The target is FOG: LysM repeat, from Eubacteriales.

Target sequence: MDYVIQAGDTLSIIAARFGTTVEDIIRANPILQTQAFIFPGQIIHIPLPGKAPIPRAALYIVQPGETLNSIALKFNVQYGSLLQANPQIGDPNLIYPGQIIAIPLPLGTVTPAPDPVPFPPLDPFLK

Starting binder sequence: SRRERLIDRKVRQAADFLGVDEERARELMEEMYDVMGPEEFSGISFIPREDLSPEERYRLFMRNLEELRRRRRRRRR

A model of the two together, with the target as the first chain:
């Protein structure tokens, strides 16, 4: 399951939230071995064995000033697909900061526009 | 100020992570703040790497910081 890192998160908090360990998160995300820190907007894979079926979607916390359209563009997903993944949203123009929504992941990769990652992963061949 | 408050919150953690005294850690956090801005800086957290020595964590951090500097220079164009 993929997760969009939010402000205030640490790997310890994320591990506790999802019932896993920091070590397992690092093993599931080799890029973290080349980073000294994590940052908001970074997408990581959370290893969740044996959980109830979860649609291929990442949980995301709405930020101030965001709309469903801006979130759809941010994650390169169809607006209609975003609405279908979130049937709890009655009025698409009335979302609020702190609201948890599901971002549908059509091909298993959700690389937002490249701007959210402040540095590239270290290439092991460029040592 | 907001800048000082945000930096103060990170200094002790940075000193422990990087294996440097707090004066050096503050210098590094001030630079990181200036490169990233207040929102990105306030949201970072260090990845626990008990498998690395403090010196190895320092080198990793400095490599990451230099890459942030390079990305900022490119965006100014």
């Amino acid at each position: 399951m993929d997760y969009v890192i939010q402000a205030g998160d640490t790997l310890s908090i994320i591990a506790a939230r999802f019932g896993t360990t920091v070590e397992d998160i690092i093993r599931a995300n080799p890029i973290l071995q080349t980073q000294a820190f994590i940052f908001p907007g970074q997408i990581i894979h959370i290893p969740l064995p044996g959980k109830a079926p979860i649609p291929r979607a990442a949980l995301y916390i709405v930020q101030p000033g965001e709309t469903l359209n801006s979130i759809a563009l941010k994650f390169n997903v169809q607006y209609g697909s975003l609405l279908q993944a979130n049937p709890q949203i009655g009025d698409p123009n009335l979302i609020y900061p702190g609201q948890i929504i599901a971002i549908p992941l059509p091909l298993g990769t959700v690389t937002p526009a490249p701007d959210p990652v402040p540095f590239p992963p270290l290439d092991p061949f460029l040592k | 100020s907001r800048r000082e408050r945000l930096i103060d919150r990170k200094v002790r953690q940075a000193a422990d992570f990087l294996g440097v005294d707090e004066e050096r850690a503050r210098e590094l956090m001030e630079e990181m703040y200036d490169v990233m801005g207040p929102e990105e800086f306030s949201g970072i957290s260090f990845i626990p790497r008990e498998d690395l020595s403090p010196e190895e964590r320092y080198r990793l951090f400095m490599r990451n910081l230099e890459e942030l500097r390079r990305r900022r220079r490119r965006r100014r164009r």

All structures and binding outcomes here are computed predictions, not measurements.

## Step 1: N64Q

N64, in the binder's fourth helix, hydrogen-bonds to the backbone of target T34 and A36 and rests against F37 and F119. Replacing it with glutamine comes out far ahead in the prediction and gives a new lead.

Q64 bonds to the backbone of target A36 and F37 and lies against Q35 and F37. The binder also shifts, bringing its E67 and R70 to target Y96. The longer side chain probably lets the amide fit this loop better.

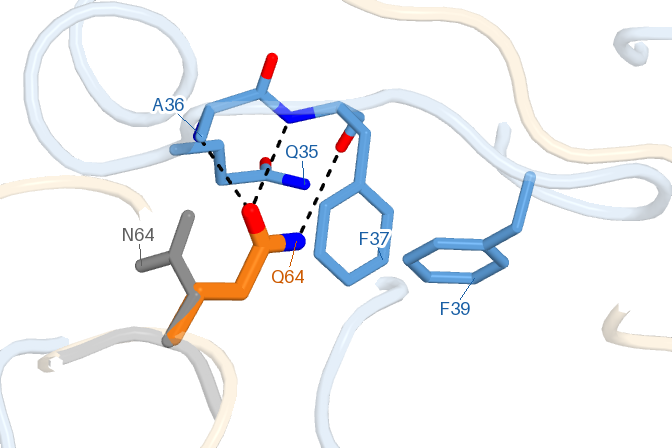
N64Q near target Q35, A36, F37 and F39, with the old binder laid onto the new pose (old side chain gray, new one orange, target residues blue). Only one of the repeated predictions is pictured each time, with dashes for its possible hydrogen bonds; the text goes by what most predictions agree on, which may be fewer bonds.

## Step 2: S45Y

S45, in a binder loop, hydrogen-bonds to the backbone of target D9, touches T10 and pairs backbone to backbone with I38. Tyrosine here is predicted to be very damaging.

The variant has no reliable placement on the target. A bulky ring may be hard to fit where a small hydroxyl reaches the target backbone.

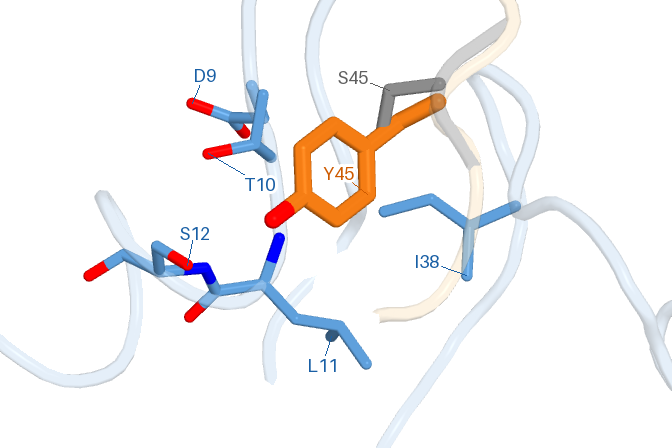
S45Y laid onto the earlier pose, beside target D9, T10, L11, S12 and I38.

## Step 3: I44M

The neighboring binder residue, I44, sits against target F37 and F39. Methionine scores below the current lead.

M44 keeps only F37. Binder M36 picks up F39, but both contacts with target Y96 disappear, which may explain the drop.

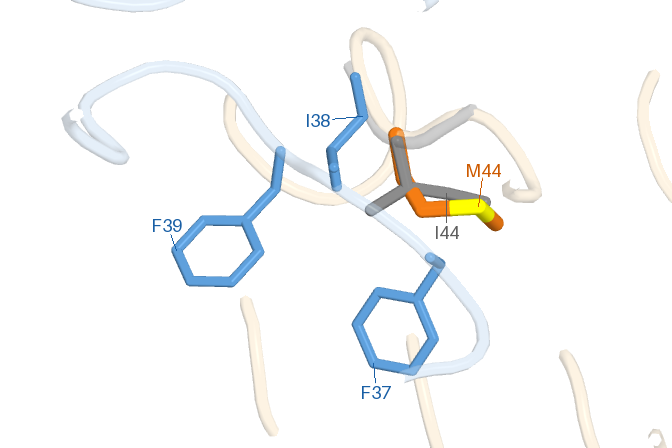
I44M with target F37, I38 and F39.

## Step 4: M32T/I47A/R70M

Binder M32 touches target F37, and R70 touches Y96. Binder I47 nestles among target L11, I26, L32 and Q35 through I38, pairing with the backbone of A36. The three replacements together are predicted to diminish binding sharply.

No dependable complex emerges. Alanine would leave much of I47's hydrophobic pocket empty, a plausible cause, though the other two changes may contribute.

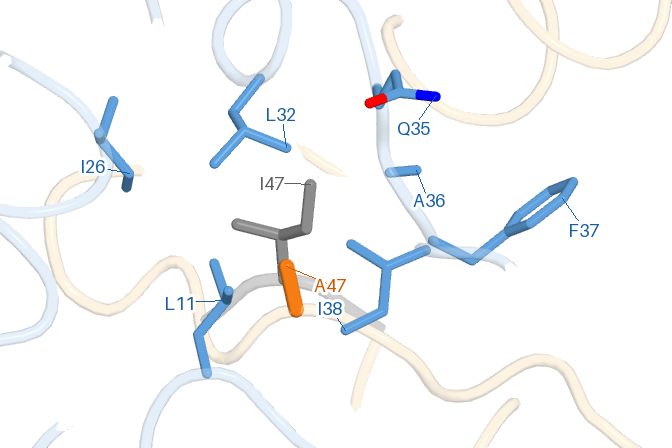
I47A amid target L11, I26, L32, Q35, A36, F37 and I38.

## Step 5: L68F

L68, in the binder's fourth helix, contacts target F37. Phenylalanine is predicted to be advantageous and joins Q64 in the current lead.

F68 reaches both F37 and F39 of the target. Bridging the two aromatic rings seems to outweigh a lost hydrogen bond between binder E67 and target Y96.

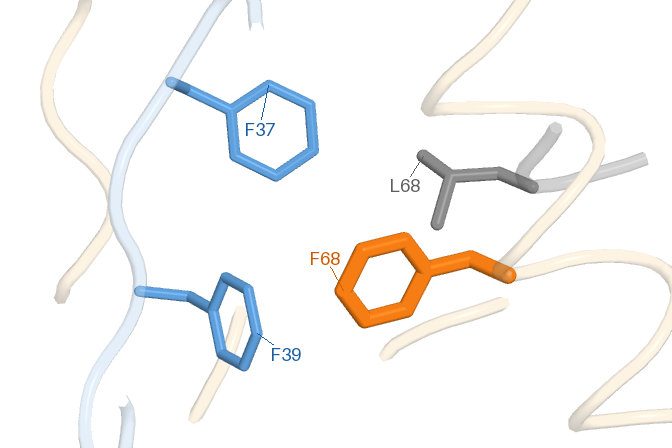
L68F beside target F37 and F39.

## Step 6: G43M/S45W/F61L

Binder G43 grazes target A7 through D9 and I38 through P40. Binder S45 sits against target T10 and I38, and F61 against A36 and F37. The combination falls far behind in the prediction.

Its position on the target is uncertain. Two large side chains replacing small ones could crowd the target's loops, but no single replacement is isolated here.

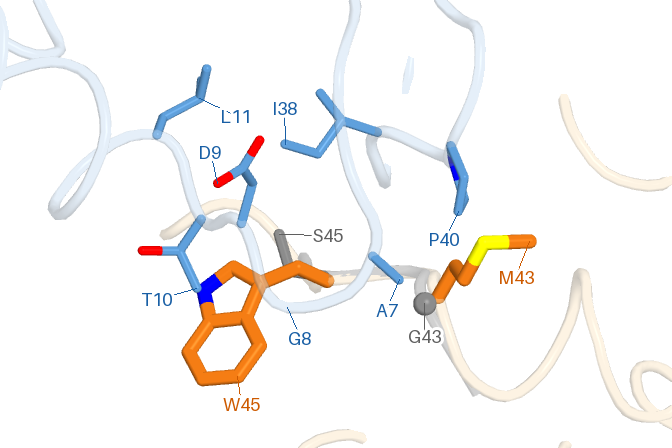
S45W and G43M laid onto the earlier pose, near target A7 through L11, I38 and P40.

## Step 7: F17Y/E22L/R49H

Binder F17 touches target A36, E22 makes no lasting target contact, and R49 hydrogen-bonds to the backbone of target Q33. This set is predicted to boost binding, and all three replacements carry forward.

Y17 keeps its contact with target A36 and adds a hydrogen bond to that residue's backbone. H49 bonds to the backbone of target L32 and Q35 while leaning on Q33, and L22 stays off the interface. The extra backbone bonds are a likely explanation, although the credit belongs to the set.

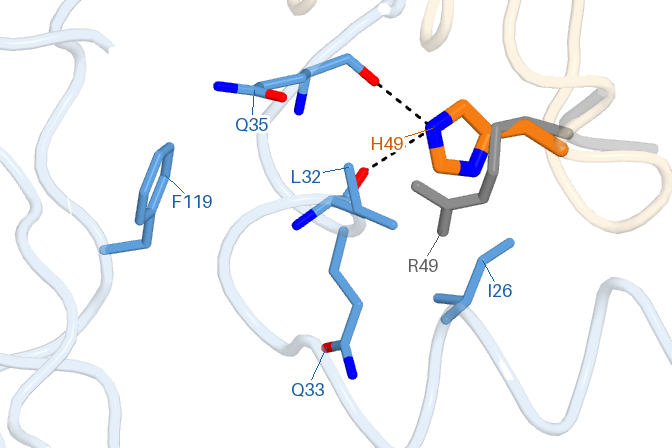
R49H with target I26, L32, Q33, Q35 and F119.

## Step 8: F68L

Binder F68 spans target F37 and F39. Returning it to leucine scores far below the current lead.

L68 reaches only F37, and the binder moves on the target. Together with step 5, this suggests that a ring large enough to meet both phenylalanines helps hold the binder in place.

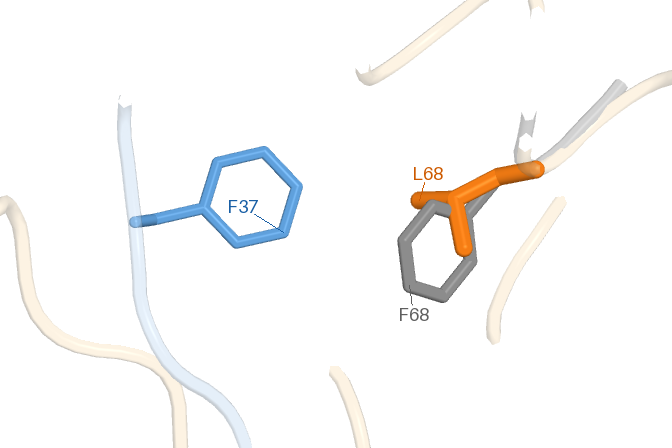
F68L beside target F37, with the old binder laid onto the new pose.

## Step 9: I44M

Binder I44 still touches target F37 and F39, now in a lead that has changed since step 3. This time methionine is predicted to be tolerated, with no real gain, so isoleucine stays.

M44 retains both rings, and binder E67 gains a contact with target Q88. Methionine's effect apparently depends on its surroundings, perhaps on whether it can still reach F39.

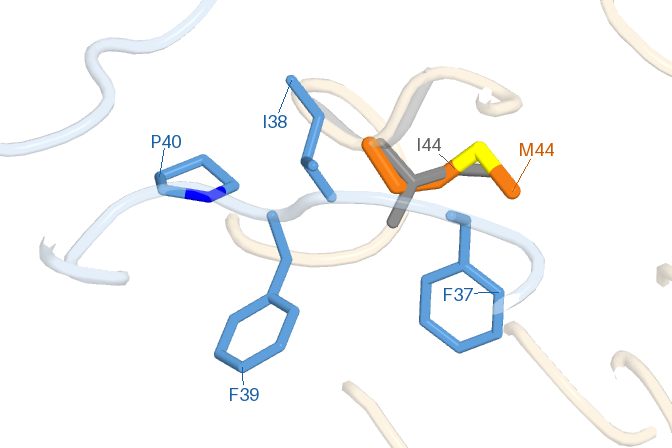
I44M with target F37, I38, F39 and P40.

## Step 10: M32W/I47V/P48Y

Binder M32 contacts target F37, I47 fills the pocket around L11, L32 and I38, and P48 rests on V22. The predicted effect of these replacements is a large loss of binding.

V47 keeps its backbone pairing but loses target L32, Q35 and I38, and Y48 only brushes V22. W32 still meets target F37, and binder M29 and F46 join it, while Q64 and F68 lose that residue. An underfilled pocket and rearranged packing around F37 could both be responsible.

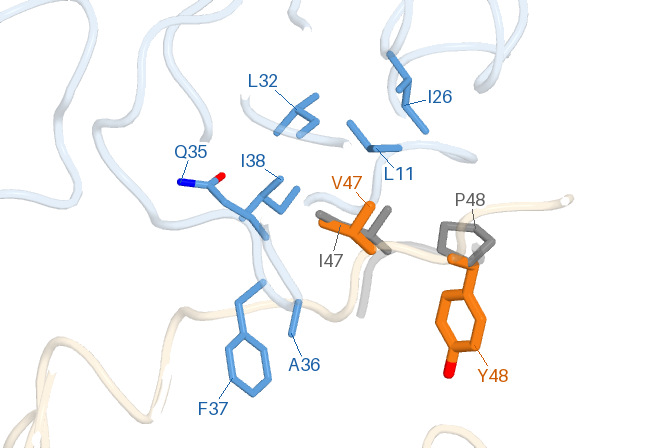
I47V and P48Y with target L11, I26, L32 and Q35 through I38.

## Step 11: Y58W/E66Q/E67D

In the binder's fourth helix, Y58 and E66 have no persistent target contacts, and E67 just skims target Q88 and Y96. The variant comes out behind in the prediction.

None of the new residues holds a target contact. Binder S45 loses its hydrogen bond to target D9 while gaining a contact with I38, so the cost may be indirect.

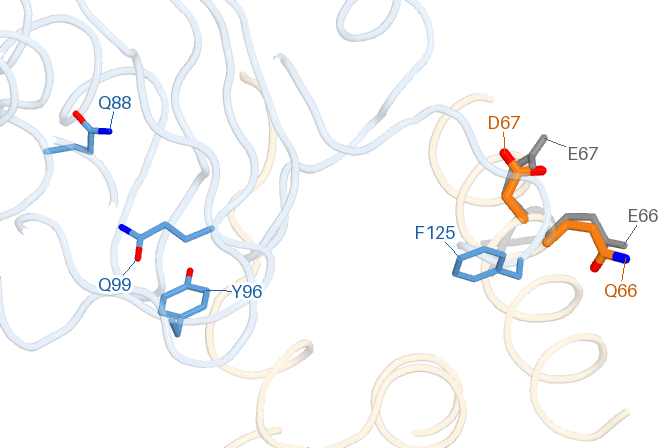
E67D and E66Q near target Q88, Y96, Q99 and F125.

## Step 12: F61L

Binder F61 lies against target A36 and F37. Leucine scores about level with the current lead, which keeps phenylalanine.

L61 makes the same contacts. Elsewhere, binder L60 gains target F119 and Y17 loses its packing against A36. A nonaromatic hydrophobic side chain seems sufficient here, which points toward G43M or S45W as the trouble in step 6.

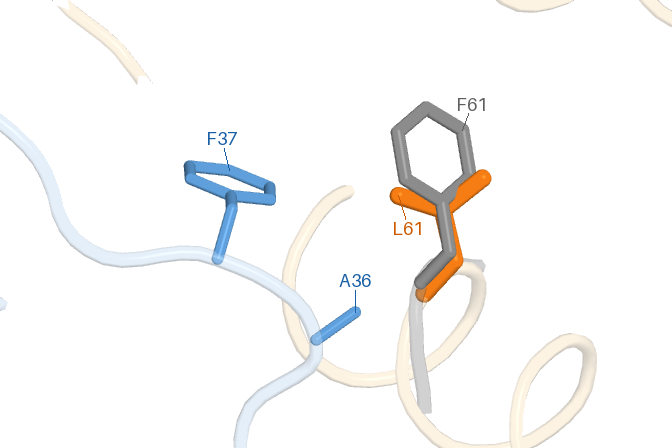
F61L beside target A36 and F37.

## Step 13: M62W

Binder M62, in the fourth helix, has no sustained contact with the target. Tryptophan is predicted to diminish binding.

W62 also stays clear of the target, yet the binder shifts. The contacts do not explain the loss.

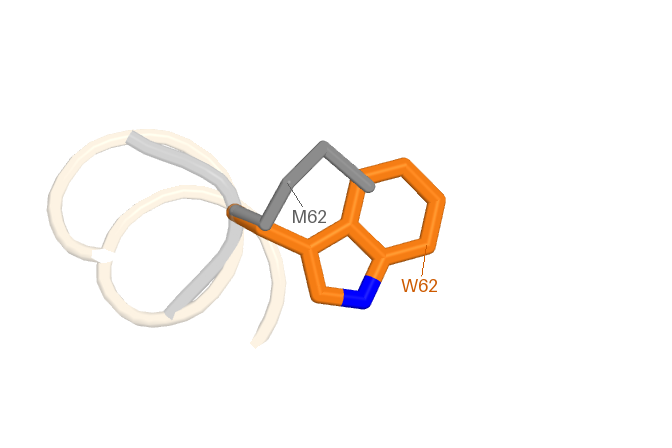
M62W with the old binder laid onto the new pose and no target residue close enough to draw.

## Step 14: S45F

Binder S45 bonds to the backbones of target D9 and I38 and touches T10. With phenylalanine, the design comes out behind in the prediction.

F45 keeps the backbone pairing and contacts target T10 and I38, but the D9 bond is gone. Binder M36, I44 and P48 also lose target F37, F39 and V22, respectively. Since tyrosine has a hydroxyl and fares badly too, serine's small size probably matters along with its hydrogen bond.

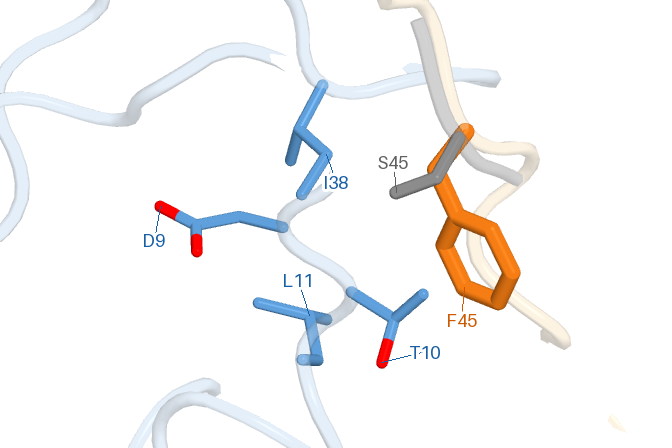
S45F with target D9, T10, L11 and I38.

## Step 15: M32L

M32, in the binder's second helix, touches target F37. Leucine is predicted to be tolerated, but brings no advantage and is not kept.

Binder L32 preserves the contact, suggesting that either medium-sized hydrophobic side chain can cover this part of the ring.

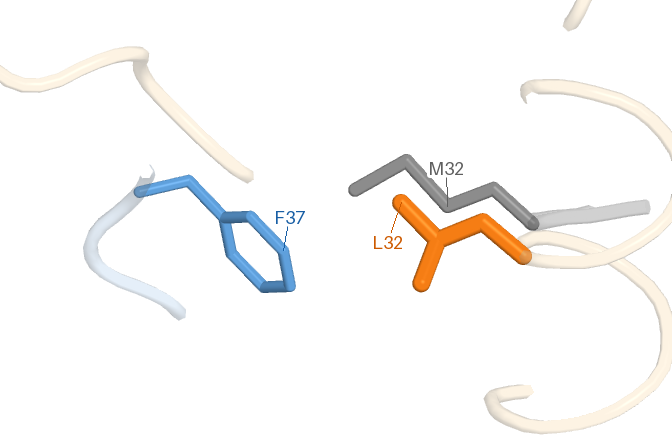
M32L beside target F37.

## Step 16: Y58F/L60F/F61L

Binder Y58 is off the interface, L60 lies along target T34, Q35 and A36, and F61 meets A36 and F37. Together, these replacements score below the current lead.

F60 adds target Q33, L61 keeps both contacts, and F58 gains none. Because F61L alone is neutral in the prediction, suspicion falls on the other two or on the combination, though the contacts reveal no clear cause.

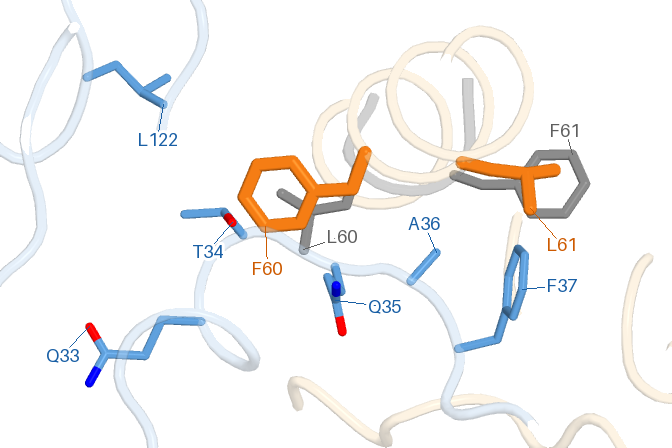
L60F and F61L near target Q33 through F37 and L122.

## What this target wants

The best design is the lead from step 7, F17Y/E22L/R49H/N64Q/L68F. It scores far above the starting binder and has a confidently predicted interface.

Final binder sequence: SRRERLIDRKVRQAADYLGVDLERARELMEEMYDVMGPEEFSGISFIPHEDLSPEERYRLFMRQLEEFRRRRRRRRR

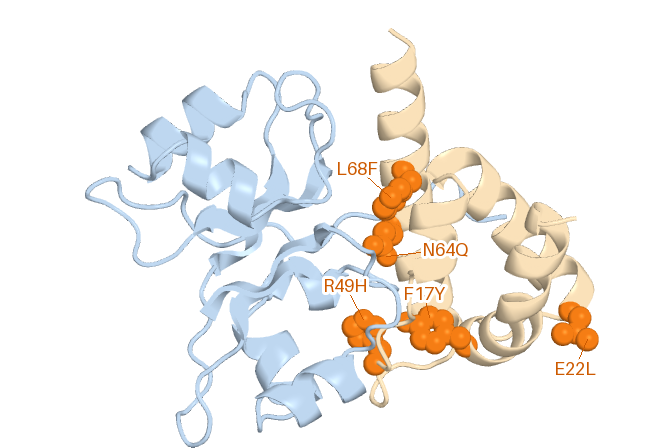
The final complex, with the target pale blue, the binder pale orange and side chains that differ from the start as orange spheres.

The predictions favor a binder that grips target L32 through F39 in two ways. One is hydrogen bonding to the backbone, by binder Q64 and, from a set tested only together, Y17 and H49. The other is hydrophobic cover for target F37 and F39. Phenylalanine at binder position 68 spans both rings, isoleucine is the safer choice at 44, and leucine can stand in at either 32 or 61.

In the binder loop, the predictions favor a small serine at 45 and isoleucine at 47, both paired with the target backbone, with I47 filling the pocket by target L11, L32 and I38. They argue against aromatic rings at 45 and leucine at 68. Shrinking I47 also looks risky, though it was only tried alongside other replacements. Even away from the interface, added bulk can carry a predicted cost, as tryptophan at 62 does.